The target was a DsrH-like protein from an unclassified Methanothrix, with the sequence: MDVFLLTKPPKSERSELCLKLLVRSERSRLYLAGDGVYHLLSQAGEIPPSCDVLACKEDVAARGVVPSGRAEVLDEFYDNLVEEVMESTGRFFSF

The starting binder was a 124-residue nanobody: QVQLVESGGGLVQAGGSLKVSCAASGRTDDYFFMAWFRQAPGKEREFVSGIIEDDFTPYADSVKGRFTISRDNTKNTVSLQMDSLKPEDTAVYYCAAFIGFIEVNGSSSNTHYWGQGTQVTVSS

The predicted pose of the binder on its target:
Amino acid sequence: MDVFLLTKPPKSERSELCLKLLVRSERSRLYLAGDGVYHLLSQAGEIPPSCDVLACKEDVAARGVVPSGRAEVLDEFYDNLVEEVMESTGRFFSF
Amino acid sequence: QVQLVESGGGLVQAGGSLKVSCAASGRTDDYFFMAWFRQAPGKEREFVSGIIEDDFTPYADSVKGRFTISRDNTKNTVSLQMDSLKPEDTAVYYCAAFIGFIEVNGSSSNTHYWGQGTQVTVSS
């Protein structure tokens, strides 16, 4: 399981790199925080259907983003991120 | 490579305070987190607190307002100040660190480190 943390908004250089690497991953989980939660407003075709998407509840609420059923919105977002990274056998990428 | 050594565990009465520290030895590069986990007898290991990218300091709900995590700016040492201790805080406390890289050529390296743990016991 590859783990991706994305904090930059859509159309940024960092987020476009993240999405390119995400498409190349066979098994991935995408954590959206900060301005990264704006990717929930993007078309569904950018994030592979096989990728699990998690979003920070605080950041979603602060930005007025209406979560779709595509992403699980977490109250303990960073707790879950650290636990998964320490248990994961895959790669970790931060953007 | 990194080696993690915990210290500061012990026996304390309920309502008391204790500070545990974790020193990372060896060279650590650019991006990582350091965190505390704990495992009580008969329970699974759980996240307590961490410092991620020097910016984010999450706490588990069970310890918010009572525990404070901090890190030395010039050393790879993370400490957990534990105040208002309760018997349910009794556990082995483990330090964790993660070092990850993204190389320009597409190569990456991920490295996980766990300490051996330090016992914290809170008596009623």

Numbering is sequential along each chain, not by an antibody scheme. The structures, and the effect of every edit on binding, were computed rather than measured.

The site combined a helix and the C-terminal strand of the target. Target Tyr78, Val82, Val85 and Met86 formed a hydrophobic helical face, covered by the nanobody's framework and parts of all three CDRs. CDR3 also reached the strand, target Arg91 to Phe95.

## Mutant 1: Phe33Ile and Pro58Ala

With Phe33Ile and Pro58Ala, the nanobody was predicted to bind more loosely. Phe33 in CDR1 had covered target Val82, Val85 and Met86, while Pro58 in CDR2 lay against target Tyr78. The mutant could not be placed reliably, and neither edit could be singled out. The starting sequence remained the working design.

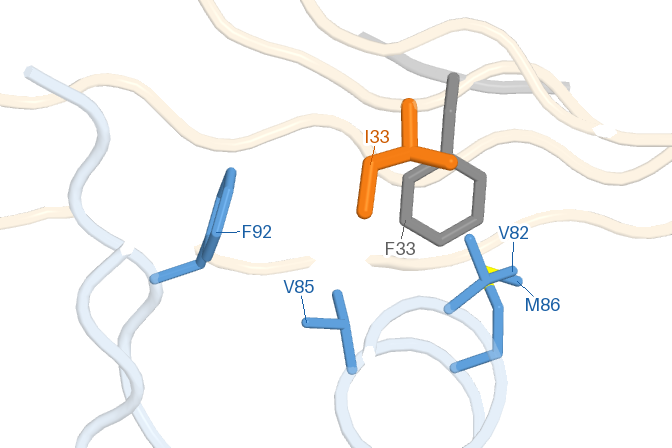
Phe33Ile beside target Val82, Val85 and Met86, with the old side chain gray, the new one orange and the target blue. Each close-up shows one of several predicted models, with close polar atoms joined by dashes; only those that persist from model to model count as bonds in the text.

## Mutant 2: Val104Gly and His112Lys

Between the working design and the Val104Gly, His112Lys mutant, the prediction favored the mutant. In CDR3, Lys112 kept the histidine's packing on target Met86 and its hydrogen bond to the Val85 backbone, and added another to the Ser88 backbone. A long, flexible amine plausibly suits the carbonyls exposed where a helix ends. Gly104 grazed target Arg14 and Leu17, where valine had made no lasting contact, and binder Asn110 stopped packing on target Phe92. Both edits were carried forward.

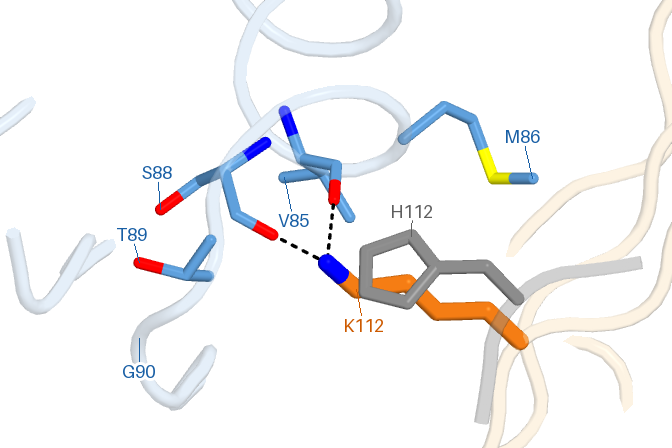
His112Lys with target Val85, Met86 and Ser88.

## Mutant 3: Ile102Gln and Ser108Gly

The binder bearing Ile102Gln and Ser108Gly was predicted to hold the target about as well as the working design. Ile102 in CDR3 had rested on target Phe93 and Phe95, whereas glutamine lay against Ser94. Gly108 brushed target Phe93, where serine had no steady partner. The isoleucine's hydrophobic contact therefore seemed dispensable, but neither edit was kept.

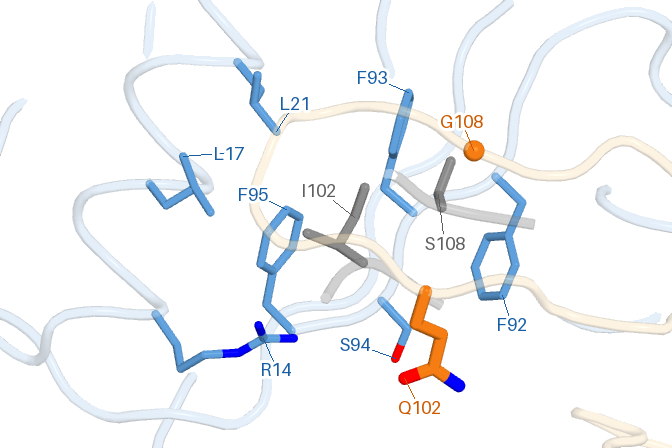
Ile102Gln and Ser108Gly along target Phe92 to Phe95.

## Mutant 4: Pro58Ala

Pro58Ala alone was expected to weaken binding severely, and was discarded. The proline had packed on target Tyr78, and with alanine no dependable complex emerged. Proline both stacks well against aromatic rings and restrains the backbone, so either role could have mattered.

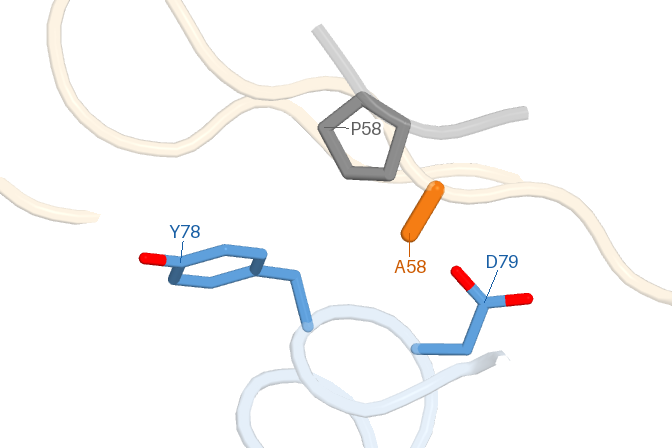
Pro58Ala next to target Tyr78 and Asp79.

## Mutant 5: Phe56Ile and Ser107Tyr

The Phe56Ile, Ser107Tyr mutant outperformed the working design in predicted binding. Ile56 in CDR2 packed on target Tyr78 as phenylalanine had, so an aromatic ring appeared unnecessary there. Tyr107 in CDR3 lightly touched target Phe93, where serine had made no stable contact. These small differences did not clearly explain the gain, and both edits joined the working design.

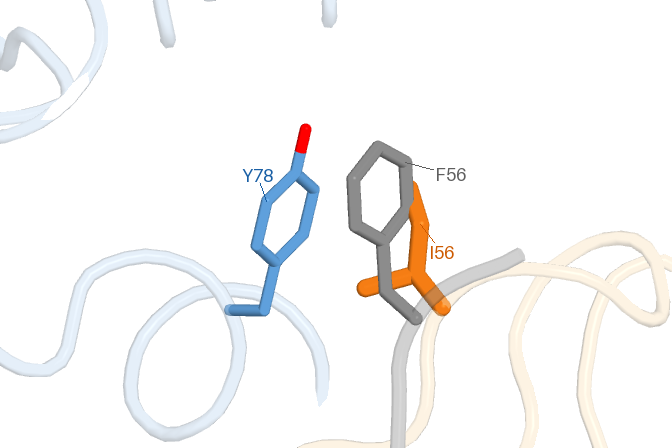
Phe56Ile against target Tyr78.

## Mutant 6: Glu103Leu

Glu103Leu was estimated to make essentially no difference to binding. This CDR3 glutamate had no steady partner, and leucine only skimmed target Arg14. The position seemed too peripheral for charge or hydrophobicity to count, and glutamate stayed.

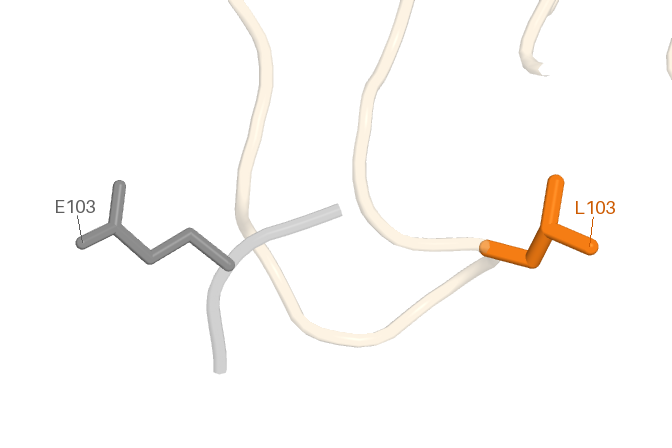
Glu103Leu, with the old binder laid onto the new pose and no target residue near enough to draw.

## Mutant 7: Thr57Gly and Pro58Ala

With Thr57Gly and Pro58Ala in CDR2, modelled binding was much looser. Neither residue at 57 engaged the target, and Ala58 still packed on target Tyr78. Merely touching the tyrosine was apparently not enough, which suggested that the proline's ring shape or rigidity mattered. The pair was dropped.

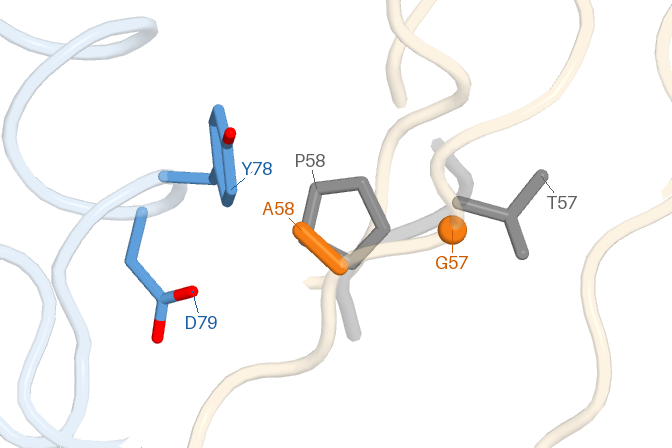
Thr57Gly and Pro58Ala near target Tyr78 and Asp79.

## Mutant 8: Pro58Ala and Glu103Leu

Between the Pro58Ala, Glu103Leu mutant and the working design, the latter was by far the better predicted binder and was retained. The mutant found no reliable placement. Since Glu103Leu alone had been neutral, the likely cause was losing the proline beside target Tyr78.

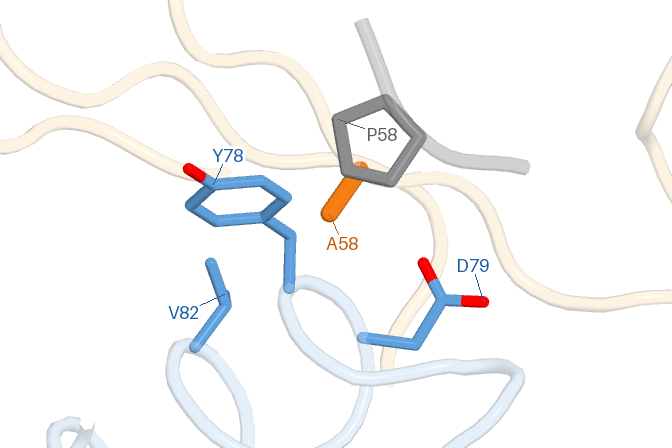
Pro58Ala with target Tyr78, Asp79 and Val82.

## Mutant 9: Ala96Gln and Tyr113Trp

The binder bearing Ala96Gln and Tyr113Trp was predicted to stick far less well, and was set aside. At the two ends of CDR3, Ala96 had packed on target Met86 and Tyr113 had just reached it. Binder Phe33, Phe37 and Trp114 also surrounded that methionine, so larger side chains may have crowded its pocket. The modelled complex was too uncertain to confirm this.

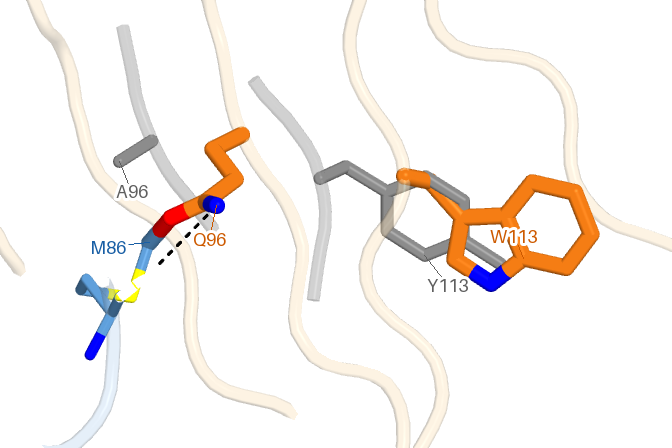
Ala96Gln and Tyr113Trp around target Met86.

## Mutant 10: Gly106Tyr

Gly106Tyr was expected to improve binding. The glycine in CDR3 had only brushed target Arg14 and Ser94, but tyrosine spread across Leu17, Leu21, Phe93 and Phe95, bridging a second helix and the strand. Binder Tyr107 gained a main-chain hydrogen bond with target Ser94, while binder Ser108 hydrogen-bonded to target Arg91 and packed on Phe93. The new side chain seemed to help seat the whole loop, and it was kept.

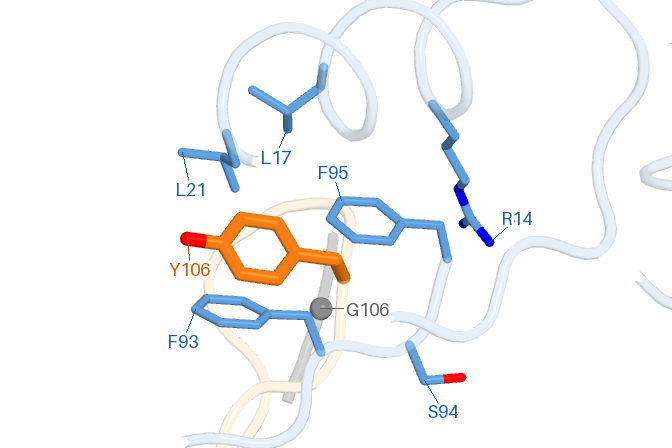
Gly106Tyr among target Leu17, Leu21, Phe93 and Phe95.

## Mutant 11: Phe98Leu and Ser108Glu

The Phe98Leu, Ser108Glu mutant did better than the working design in the prediction. Leu98 in CDR3 preserved the packing on target Val85 and Phe92. Glu108 turned the serine's hydrogen bond with target Arg91 into a salt bridge while staying against Phe93. Binder Phe32, Tyr107 and Lys112 gained packing on target Leu5, Phe92 and Val85 respectively, although Lys112 lost a hydrogen bond to the Met86 backbone. The charge pair was a plausible contributor, but the edits were not separated, and both were carried forward.

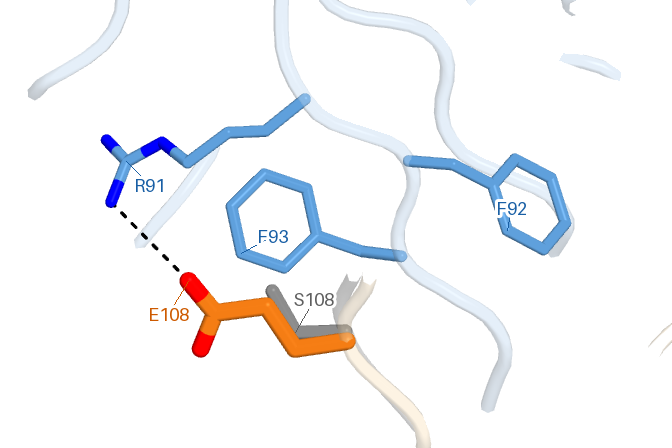
Ser108Glu with target Arg91, Phe92 and Phe93.

## Mutant 12: Pro58Ala and Tyr106Gly

Pro58Ala with Tyr106Gly was estimated to diminish binding sharply. Ala58 still met target Tyr78, but Gly106 offered only a backbone hydrogen bond to target Arg14, a contact binder Asn105 lost. Binder Tyr107 moved onto the vacated patch of target Leu17, Leu21 and Phe93, giving up Phe92 and its main-chain bond with Ser94. Alanine at 58 and glycine at 106 had each fared worse before, and neither was adopted.

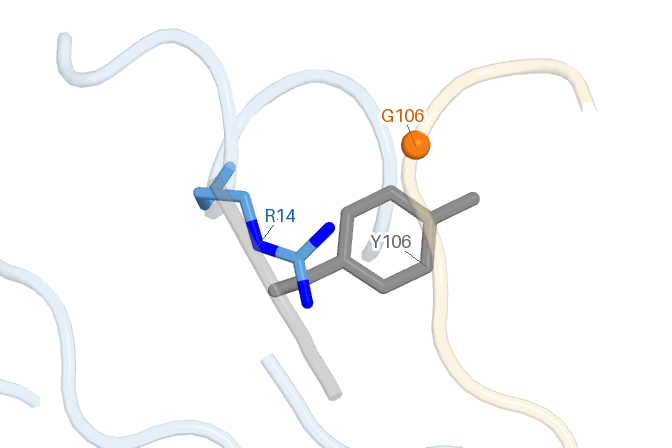
Tyr106Gly near target Arg14, with the old binder laid onto the new pose.

## Mutant 13: Tyr106Leu and Glu108Ala

With Tyr106Leu and Glu108Ala, the nanobody was predicted to bind less tightly. Leu106 reached target Leu21 and Phe95 but not Phe93. Ala108 stayed against Phe93 but could not form the salt bridge with target Arg91. Either loss could have accounted for the decline, and the working design stood.

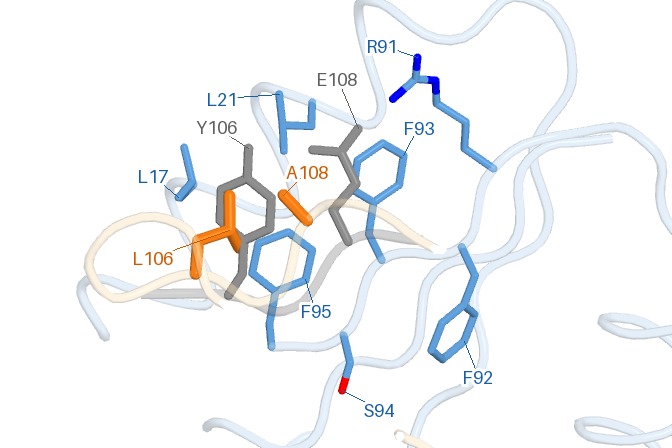
Tyr106Leu and Glu108Ala with target Leu21, Arg91, Phe93 and Phe95.

## Mutant 14: Phe33Thr and Asn105Gly

Between the Phe33Thr, Asn105Gly mutant and the working design, the prediction strongly preferred the working design. Phe33 had covered target Val82, Val85 and Met86, and Asn105 in CDR3 had hydrogen-bonded to target Glu13 and, through backbone, to Arg14. Neither replacement held a steady contact, and the nanobody docked differently. Shrinking the ring at 33 may have unseated it, though that edit was not isolated. Both were discarded.

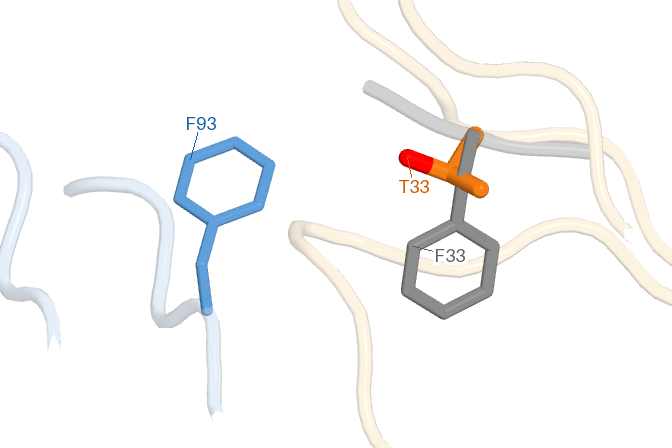
Phe33Thr with target Phe93, the old binder laid onto the new pose.

## Mutant 15: Tyr106Phe

The binder bearing Tyr106Phe was predicted to hold the target much more weakly. Tyrosine had packed on target Leu21, Phe93 and Phe95, yet removing just its hydroxyl left no trustworthy complex. The contacts did not explain this, since no hydrogen bond from that hydroxyl had been evident. Tyrosine was retained.

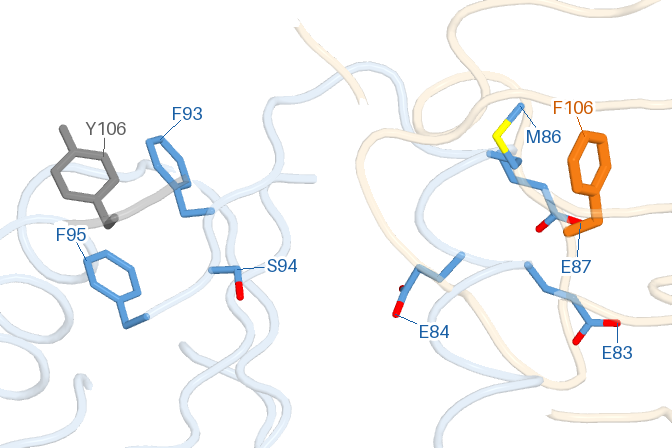
Tyr106Phe, laid onto the earlier design's pose, with target residues including Met86, Phe93 and Phe95.

## Mutant 16: Asn105Thr and Tyr106His

Asn105Thr with Tyr106His was expected to leave binding about where it was. Thr105 kept the backbone hydrogen bond to target Arg14 but lost the bond to Glu13, and His106 packed only on target Phe95. Hydrophobic coverage alone thus could not explain position 106. A ring with a polar group may be what suits it, though the second edit clouded that inference. The working design was unchanged.

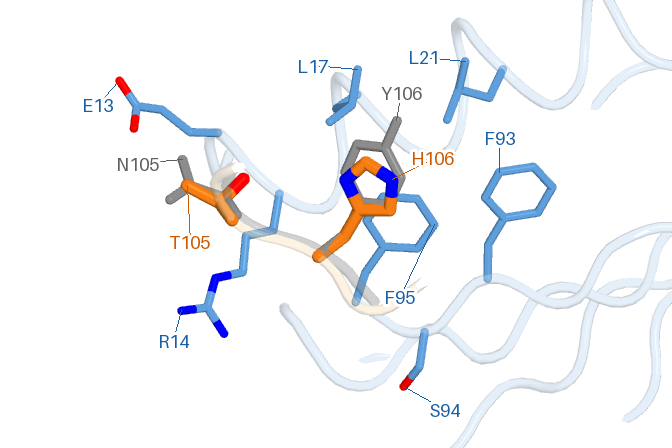
Asn105Thr and Tyr106His with target Glu13, Arg14 and Phe95.

## Mutant 17: Leu98Val and Tyr106Gln

The Leu98Val, Tyr106Gln mutant fell far below the working design in predicted binding. The shorter Val98 kept target Phe92 but lost Val85. Gln106 left the hydrophobic patch and merely grazed target Arg14 and Leu17, while binder Tyr107 lost both its packing on target Phe92 and its main-chain bond with Ser94. CDR3 seemed to have loosened from the strand, and neither edit was kept.

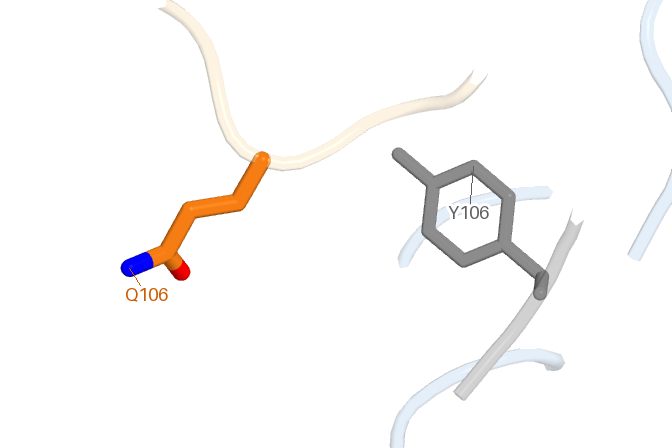
Tyr106Gln, with the old binder laid onto the new pose and no target residue within drawing range.

## Mutant 18: Phe33Tyr and Tyr107Ala

Phe33Tyr with Tyr107Ala was estimated to reduce binding greatly, and was rejected. Tyr33 kept target Val82 and Val85 but lost Met86, perhaps because a hydroxyl fits poorly on that nonpolar face. Ala107 retained the main-chain bond with target Ser94 but no longer reached Phe92, and binder Phe32 came off target Leu5. Either edit could have been responsible.

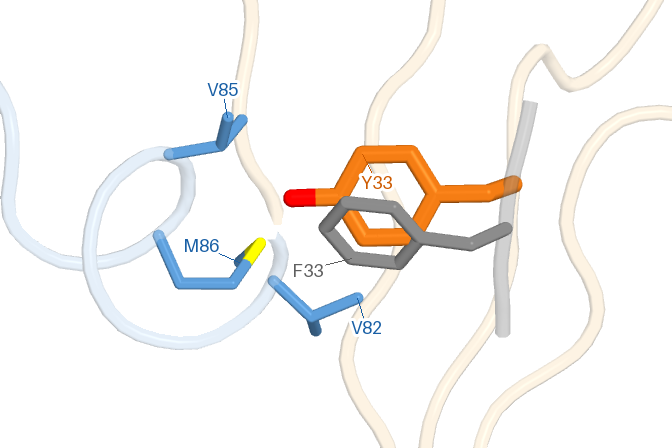
Phe33Tyr against target Val82, Val85 and Met86.

## Mutant 19: Ile52Leu

With Ile52Leu, computed binding was far looser, so isoleucine stayed. This CDR2 residue had packed on target Tyr78 and Val82, and the leucine mutant could not be docked with any certainty. The two side chains are isomers, so shape, perhaps the branching next to the backbone, probably mattered more than size.

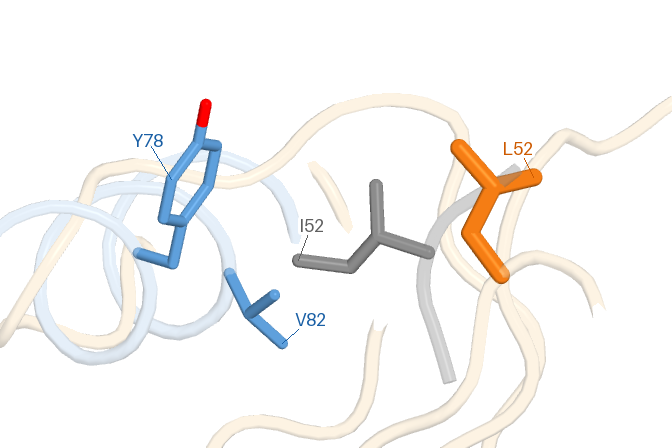
Ile52Leu, laid onto the earlier design's pose, with target Tyr78 and Val82.

## The final design and its site

The best design was mutant 11, carrying Phe56Ile, Phe98Leu, Val104Gly, Gly106Tyr, Ser107Tyr, Ser108Glu and His112Lys. It was predicted to bind far better than the starting nanobody, with a confidently modelled interface.

Its sequence was: QVQLVESGGGLVQAGGSLKVSCAASGRTDDYFFMAWFRQAPGKEREFVSGIIEDDITPYADSVKGRFTISRDNTKNTVSLQMDSLKPEDTAVYYCAALIGFIEGNYYESNTKYWGQGTQVTVSS

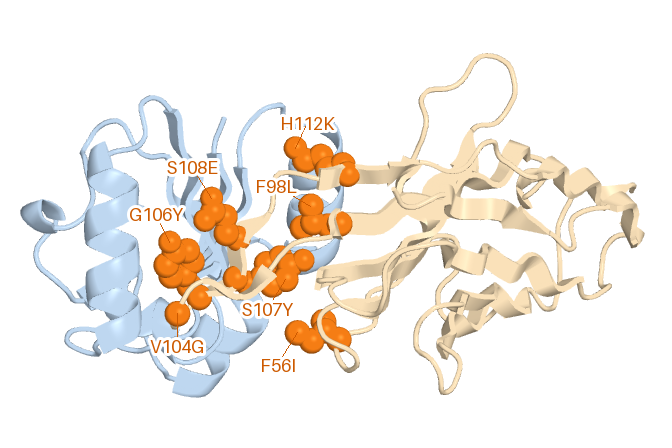
The final complex, with the target pale blue, the binder pale orange and side chains that differ from the start as orange spheres.

On the helix, the predictions favored closely fitted nonpolar side chains: binder Ile52, Ile56 and Pro58 around target Tyr78, and binder Phe33, Phe37, Phe47, Ala96 and Trp114 over target Val82 and Met86. The framework residues among these were never varied. Binder Leu98 spanned target Val85 and Phe92, and binder Lys112 hydrogen-bonded to the backbone just past the helix.

On the strand, they favored a CDR3 paired through its main chain, binder Tyr107 with target Ser94 and binder Ser109 with target Phe92. The preferred side chains were tyrosine at 106 over target Leu21, Phe93 and Phe95, and an acid at 108 facing target Arg91. Histidine at 106 was tolerated alongside Thr105, and binder positions 102 and 103 looked permissive.

The predictions argued most clearly against Pro58Ala, Ile52Leu and Tyr106Phe, each costly on its own. On the weaker evidence of paired edits, they also disfavored replacing binder Phe33, shrinking binder Leu98 or Tyr107, and adding bulk around target Met86.